# A nanobody against the strands of a SiaC family domain

A protein surface built mostly from strands poses an awkward chemical problem when acidic, basic and apolar side chains lie close together. A binder must cover the apolar groups without burying a charge that has no partner. Here the target was a bacterial SiaC family regulatory phosphoprotein domain, and the binder was a 126-residue nanobody.

Target sequence: MNLFLIESSETTPQIRFDEEAHYLEIIGESYPENTAKFYNPLFDRITQYLATPGGKKLAVDLLLAYFNSSSLKVFMNLFDLLNEAAKKGAAIEVNWYFEAGNDLSQEYGLEFKEDLDALRFSVLQKEG

Starting nanobody: DVQLVESGGGLVQAGGSLRLSCAASGFTLSSQNMYWGRQAPGKGREWVSGIRGSIGVIAYASSVKGRFTISRDNAKNTLYLQMNNLKPEDTALYYCVKDDDYGWDGFFQLNDFAYWGQGTQVTVSS

This is the structural model for those sequences.
């Protein structure tokens, strides 16, 4: 079983990476006290996953109500990593969800999308 | 063992409503990729509506959007499909599906190798 799970806290999102299902979700708010310490294990796991012979497929869902500037850089680095994998033929889809009324999250999602040339990146209002 | 038991199908006149239920056992629904599929007579299987992940992202096929509502009750481990304003072209065998693959191309795709229930028949008369 290849499940990477971090439960949410007051300052960090829930992260669920199910490698068997080719699915990553990041949900909540992100302003960790030590951003690298929180996110580096996820990056290590994703990098390892993308290097496997069968790991050429990934769906990513993000719903971030709030995030600070250090988390913004993490997301930029994540999407760059995924964009490079997509350039090499990985079938990757990223969905940046925002709640109705969260204009700032929507605007950041659109900004991320503009800089990604290979990665399928969608900015979507969460329904349901 | 994974089991998916659909119920709630039947014969209904066009414009009517039905609510389908899928009782799941052998796993917990709350963070899974769950969807409804259907197969009309003489046609291939069609993806209808899904809900996935603990995030609870929902999507609908364009043919049912605005008329059908998917939901789940995680305490009852049950998936639902509320079908309103039914049309004759909605006539099909409806399947509850647990998919260990969260898909490509818009999150929600048929997977013939997923866990499929036995189906419940919906027949819409004109």
């Amino acid at each position: 079983m290849n499940l990477f799970l971090i439960e949410s806290s007051e300052t960090t999102p829930q992260i669920r990476f199910d490698e068997e299902a080719h699915y990553l979700e990041i949900i909540g708010e992100s302003y960790p006290e030590n951003t690298a310490k929180f996110y580096n294990p996820l990056f290590d796991r994703i990098t390892q996953y993308l290097a496997t012979p069968g790991g050429k497929k990934l769906a990513v869902d993000l719903l971030l109500a709030y995030f600070n500037s250090s988390s913004l850089k993490v997301f930029m680095n994540l999407f760059d990593l995924l964009n490079e994998a997509a350039k090499k033929g990985a079938a990757i889809e990223v969905n940046w969800y925002f709640e109705a009324g969260n204009d700032l999250s929507q605007e950041y999602g659109l900004e991320f999308k503009e800089d990604l040339d290979a990665l399928r990146f969608s900015v979507l209002q969460k329904e349901g | 063992d994974v089991q998916l038991v659909e119920s709630g199908g039947g014969l209904v006149q066009a414009g009517g409503s039905l609510r389908l239920s899928c009782a799941a056992s052998g796993f917990t629904l709350s963070s899974q990729n769950m969807y409804w599929g259907r197969q009309a007579p003489g046609k291939g299987r069609e993806w209808v509506s899904g809900i996935r992940g603990s995030i609870g992202v929902i999507a609908y096929a364009s043919s049912v959007k605005g008329r059908f509502t998917i939901s789940r009750d995680n305490a009852k481990n049950t998936l639902y499909l509320q079908m309103n304003n039914l049309k004759p072209e909605d006539t099909a065998l409806y399947y509850c599906v647990k998919d260990d693959d969260y898909g490509w191309d818009g999150f929600f795709q048929l997977n013939d190798f997923a866990y499929w229930g036995q189906g419940t028949q919906v027949t819409v008369s004109s």

All structures and changes in binding were computed, and none was checked by experiment. Residues are numbered sequentially along each chain rather than by an antibody scheme, and CDR1 to CDR3 are the nanobody's binding loops. Replacements were always in the binder, each candidate being made from the best design so far.

## The charged contacts of CDR2 and CDR3

The first candidate was R52G + D101E. In the starting design, R52 of CDR2 formed a salt bridge with target D61, and D101 of CDR3 formed another with target K57. This variant seemed, by prediction, to bind far less strongly than the start, and no reliable complex emerged. Glycine removed one bridge outright, while the longer glutamate may have misplaced the other.

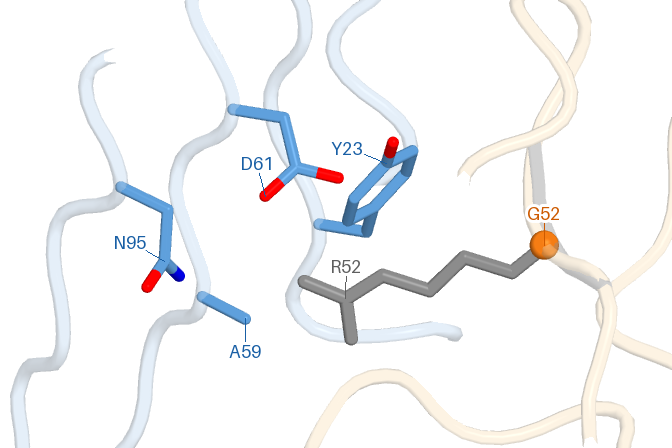
R52G laid onto the earlier pose near target Y23, A59, D61 and N95, with the old side chain gray, the new one orange and target residues blue. In every panel, a dashed line is a polar contact in that particular model; some don't hold up in repeat predictions, and the text doesn't count them.

G56R + D101K + F107Y again changed the partner of target K57. G56 of CDR2 had only grazed target K126 and E127, and F107 of CDR3 had no lasting contact. Binding was expected to fall sharply, and the nanobody could not be placed with confidence. A lysine facing K57 would turn attraction into repulsion, although the other replacements may have contributed.

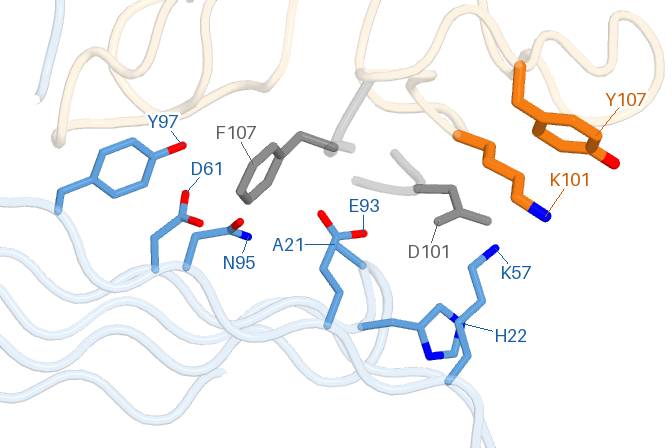
D101K and F107Y laid onto the earlier pose, with target residues including K57, D61 and E93.

G56S + I58L + D101N altered the same glycine and aspartate, along with I58 of CDR2, which rested against target G128. Swapping these in gave a much weaker predicted binder with no dependable pose. Asparagine keeps roughly the shape of aspartate without its charge, so the result was consistent with a need for charge at 101, without isolating it.

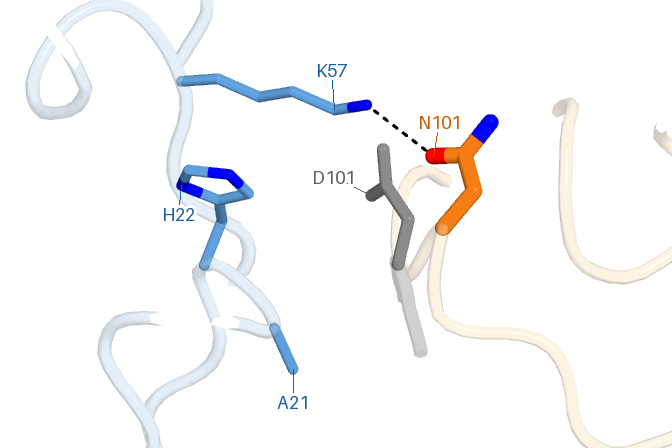
D101N near target A21, H22 and K57.

D105H + F107R lay wholly in CDR3. D105 had formed a salt bridge with target R120 and a backbone hydrogen bond to target E93, whereas F107 had no stable partner. The modelled grip was far looser than before, and the binding position became uncertain. Removing an acid and adding a base may have suited this loop poorly, given the target's K57 and R120.

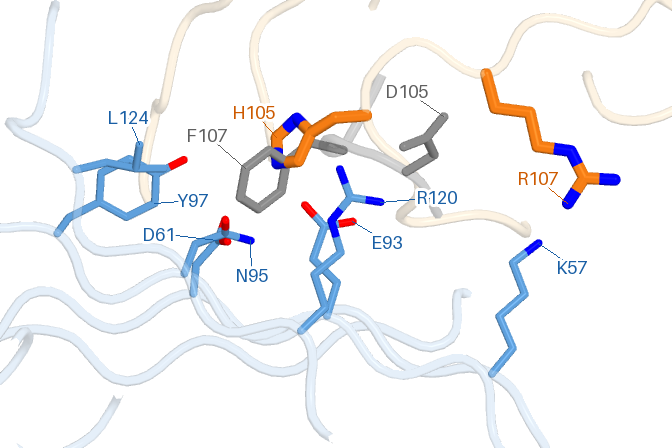
D105H and F107R laid onto the earlier pose, with target residues including E93, Y97 and R120.

In G103E + F107A, the same phenylalanine changed together with a CDR3 glycine that brushed target K57 and A59. Once these replacements were made, the predicted interaction was severely undermined, leaving no credible pose. Glutamate might have been repelled by target E93, or F107 might have supported the loop from within. The starting design remained the best so far.

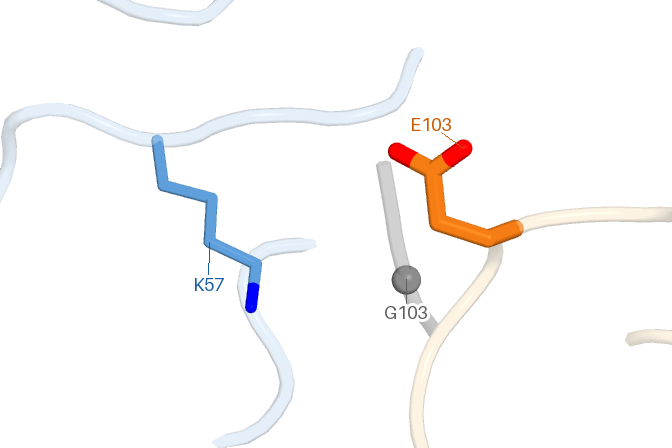
G103E laid onto the earlier pose beside target K57.

## The strand surface around target E93 and Y97

V57T + G103Q changed a CDR2 valine that lay against target Y97, and the glycine near target K57. For binding, the pair was predicted to be beneficial, and it became the best design so far. The hydroxyl-bearing T57 hydrogen-bonded to Y97, while Q103 packed against target K57 and E93. An uncharged side chain at 103 probably filled space that glycine had left empty, though neither replacement was tested alone. The gain came despite lost backbone hydrogen bonds from I55 to target E25 and from D105 to target E93.

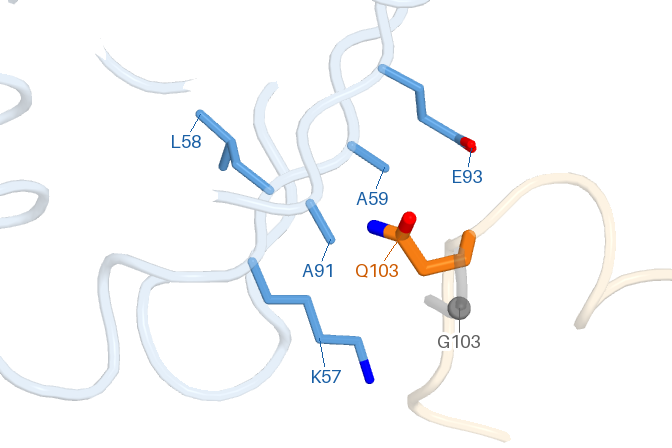
G103Q among target K57, L58, A59, A91 and E93.

S31T + T57A + D99N followed. S31 of CDR1 had leaned on target R16, T57 held the hydrogen bond to target Y97, and D99 of CDR3 made no persistent contact. The variant appeared in the prediction to bind about as strongly as the best design so far, and was not kept. A57 packed against Y97, T31 scarcely reached R16, and N99 stayed out of contact. Binder I58 gained a backbone hydrogen bond with target E127 and contact with G128, perhaps offsetting the losses.

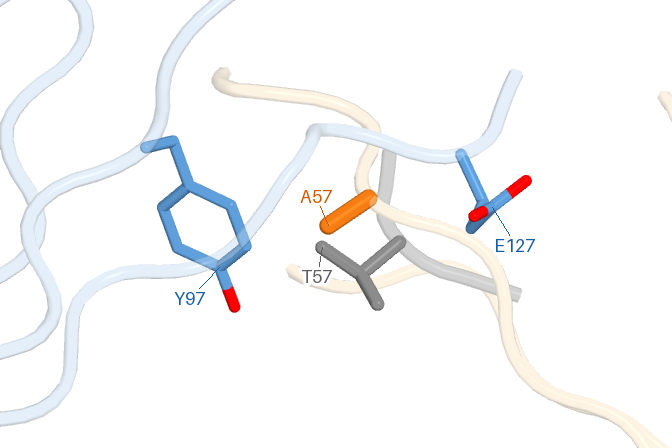
T57A with target Y97 and E127.

R52W + I55T + Q103L changed the partner of target D61, the glutamine against target K57 and E93, and a CDR2 isoleucine nestled among target I27, D61, L63, Y97 and K126. Binding was expected to decrease greatly, and no trustworthy complex was found. Tryptophan could not reproduce the salt bridge, and threonine would cover the apolar patch less well. Either loss could have masked the effect of leucine at 103.

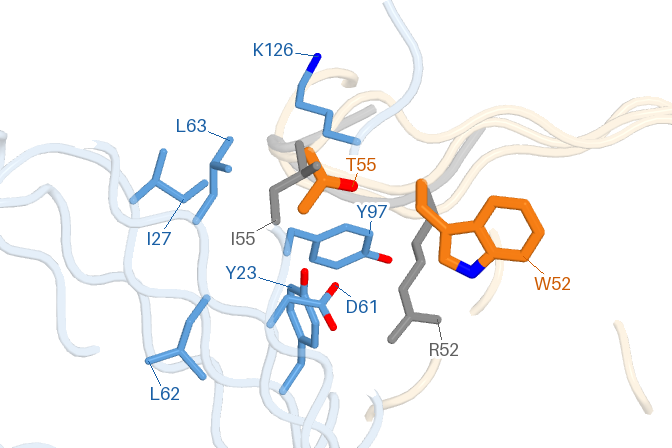
I55T and R52W laid onto the earlier pose, with target residues including I27, D61 and L63.

T57A + I58L + F113Y again removed the hydrogen bond to target Y97. Neither I58 nor F113 of CDR3 touched the target consistently in the best design so far. With these swapped in, predicted binding ended up about the same, so V57T + G103Q stayed in place. A57 packed against Y97, L58 met target E127 and G128 with a backbone hydrogen bond to the former, and Y113 found no partner. The hydroxyl at 57 thus looked dispensable, at least with these compensating contacts.

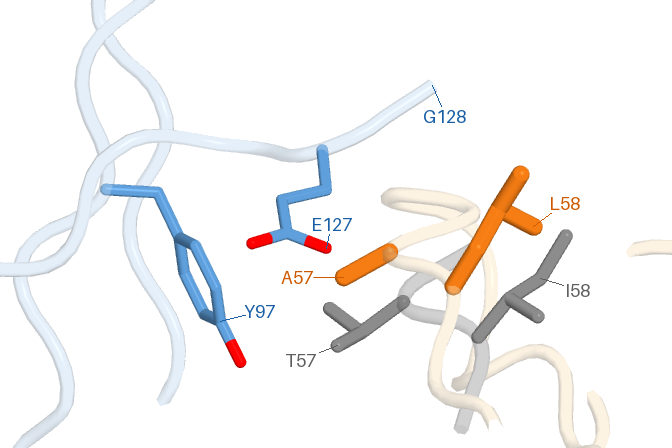
T57A and I58L with target Y97, E127 and G128.

## The edge at target A21 and the loops behind the interface

D100M + Y102W changed two CDR3 residues. D100 had lightly touched target A21, and Y102 had lain against target A21 and Y23. The computed grip was much looser than before, with no well-defined pose. The larger tryptophan may have fitted this edge badly, or methionine may have disturbed the loop.

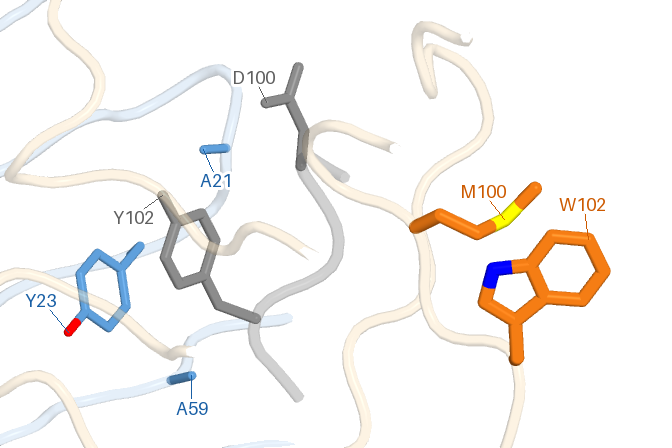
Y102W and D100M laid onto the earlier pose near target A21, Y23 and A59.

L29V + N111S involved residues of CDR1 and CDR3, respectively, that had no regular contact with the target. Once the pair was introduced, the modelled interaction was greatly weakened. Neither new residue made steady contact, so the contacts offered no explanation. Shortening L29 might have unsettled the packing beneath CDR1.

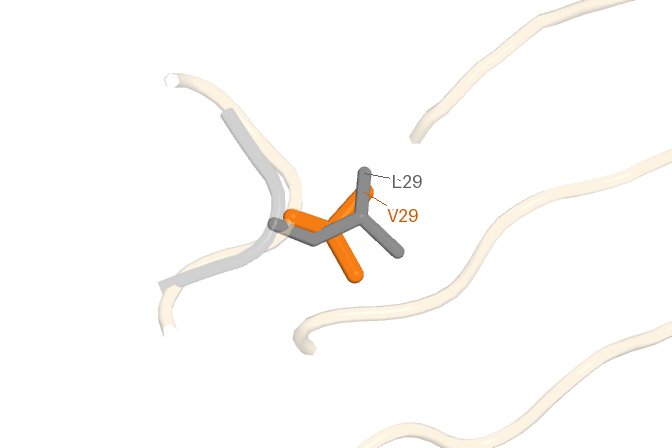
L29V, with no target residue close enough to be drawn.

G53S + D101E + Y102F made small chemical changes. G53 of CDR2 had skimmed target Y23 and E25, D101 bridged to target K57, and Y102 covered target A21 and Y23. For predicted binding, the combination was strongly detrimental, and no convincing pose remained. Both candidates containing D101E had now fared badly, suggesting that the acid's reach mattered as well as its charge. Crowding at 53 or loss of the tyrosine hydroxyl could also have been responsible.

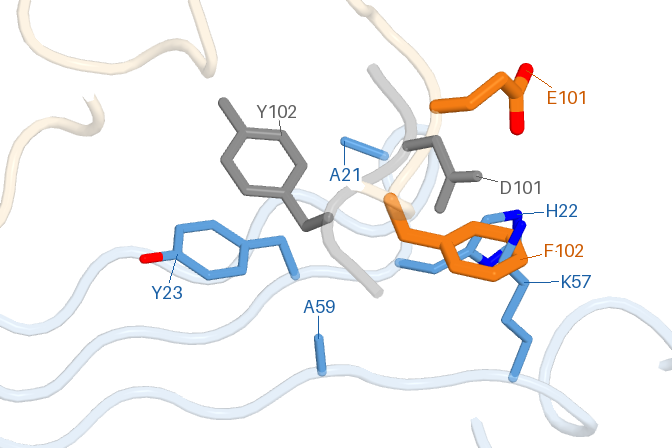
Y102F and D101E laid onto the earlier pose, with target residues including A21, Y23 and K57.

N33Y + T57A + N111S combined the threonine bonded to target Y97 with two positions lacking steady contacts, N33 in CDR1 and N111. This variant seemed to bind more strongly in the prediction and became the best design so far. A57 packed against Y97, while Y33 and S111 stayed off the target. Elsewhere, R52 gained packing with target Y23, S54 a hydrogen bond to target Q14, and I55 its former backbone bond to target E25. S31 lost its packing with target R16, and W104 a backbone bond to target E93. Y33 may have repositioned CDR2 indirectly, but its role was not isolated. N111S was evidently tolerable here, casting more suspicion on L29V in the earlier pair.

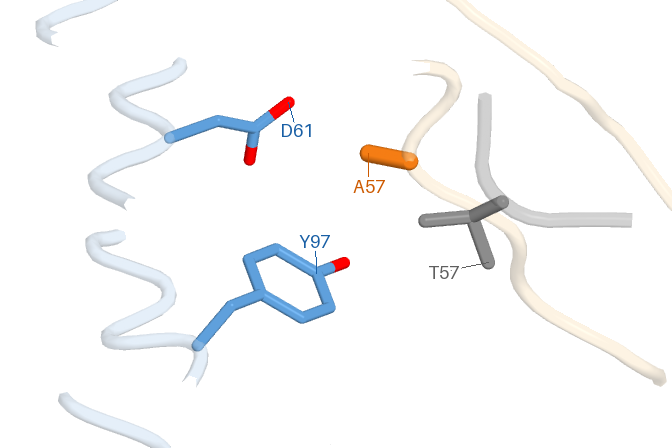
T57A with target D61 and Y97.

## The tip of CDR3 and its neighbours

Q103Y + L110P changed a glutamine that now packed against target K57 and hydrogen-bonded to the backbone of target H22, plus a CDR3 leucine without steady contacts. Binding was expected to increase, and both replacements were carried forward. Y103 spread across target K57, L58, A59 and A91, and D101 gained a hydrogen bond to H22. A broad ring plausibly suited the small alanines and the hydrocarbon stem of the lysine. P110 made no lasting contact but could have helped by stiffening the loop.

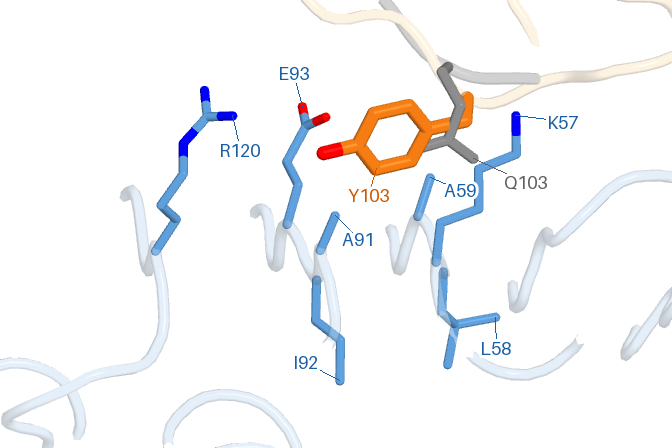
Q103Y with target residues including K57, L58, A59 and A91.

S31T + Y103H replaced that ring and a serine then hydrogen-bonded to target R16. Swapping them in produced a weaker predicted binder, which was set aside. T31 hardly reached R16. H103 kept K57 and L58 and hydrogen-bonded to the backbone of target A91, but no longer packed against A59 or A91. D101 lost its bond to target H22, and I55 traded contact with target L62 for Y97. Since S31T had appeared in a neutral candidate, the smaller, more polar ring was the likelier cause.

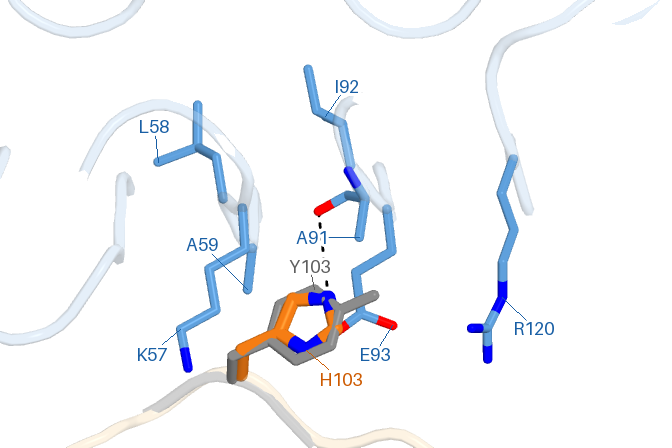
Y103H with target residues including K57, L58, A59 and A91.

R52H + Y102I changed two residues that packed against target Y23. R52 also bridged to target D61, while Y102 touched target A21 and shared a backbone hydrogen bond with it. The predicted grip was far looser than before, and the complex could not be modelled reliably. Histidine is shorter than arginine and mostly uncharged, and branched isoleucine offers no flat ring, so both contacts may have suffered.

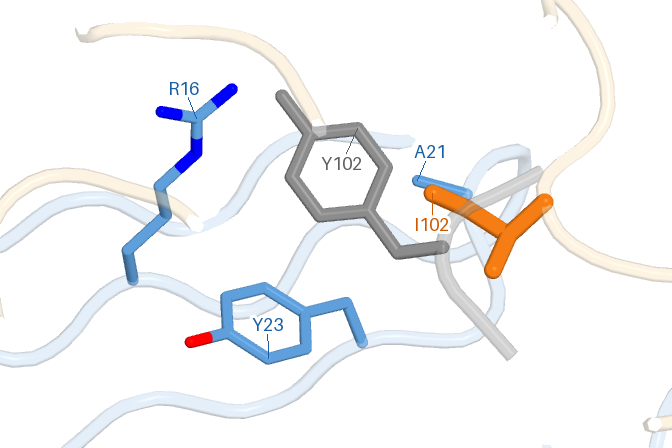
Y102I laid onto the earlier pose near target R16, A21 and Y23.

## The interface as a whole

The best design overall was the candidate that introduced Q103Y + L110P. It differed from the start by N33Y + V57A + G103Y + L110P + N111S, had a confidently modelled interface, and was predicted to bind far better.

Final nanobody: DVQLVESGGGLVQAGGSLRLSCAASGFTLSSQYMYWGRQAPGKGREWVSGIRGSIGAIAYASSVKGRFTISRDNAKNTLYLQMNNLKPEDTALYYCVKDDDYYWDGFFQPSDFAYWGQGTQVTVSS

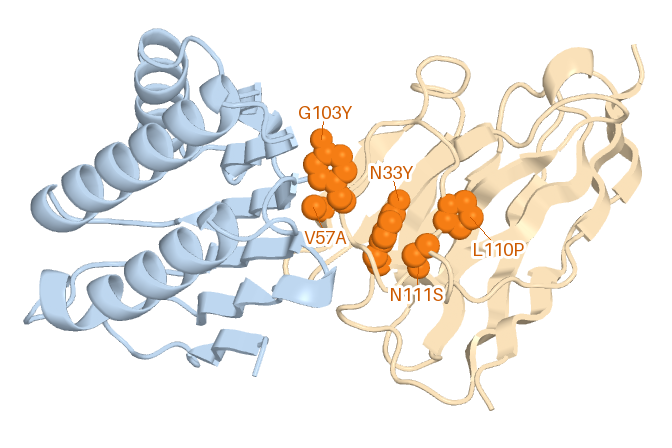
The final complex, with the target pale blue, the binder pale orange and side chains that differ from the start as orange spheres.

The predictions favored a long cation, R52, opposite target D61 and a short acid, D101, opposite target K57, with Y102 lying against target A21 and Y23. Every candidate that altered one of these three fared far worse, although always alongside other replacements. They also favored a large, uncharged ring at 103, tyrosine being the best tried, and a small residue at 57 against target Y97. Apolar I55 covered target I27, L62 and L63, while S31, S54 and W104 hydrogen-bonded to target R16, E25 and E93, respectively.

The changes to avoid, on the same predictions, were removing either central salt bridge, lengthening the acid at 101, and putting glutamate or histidine at 103. Replacements of L29, D105 and F107 appeared only in much poorer candidates and also called for caution, even though none of these residues held a steady contact in the final interface.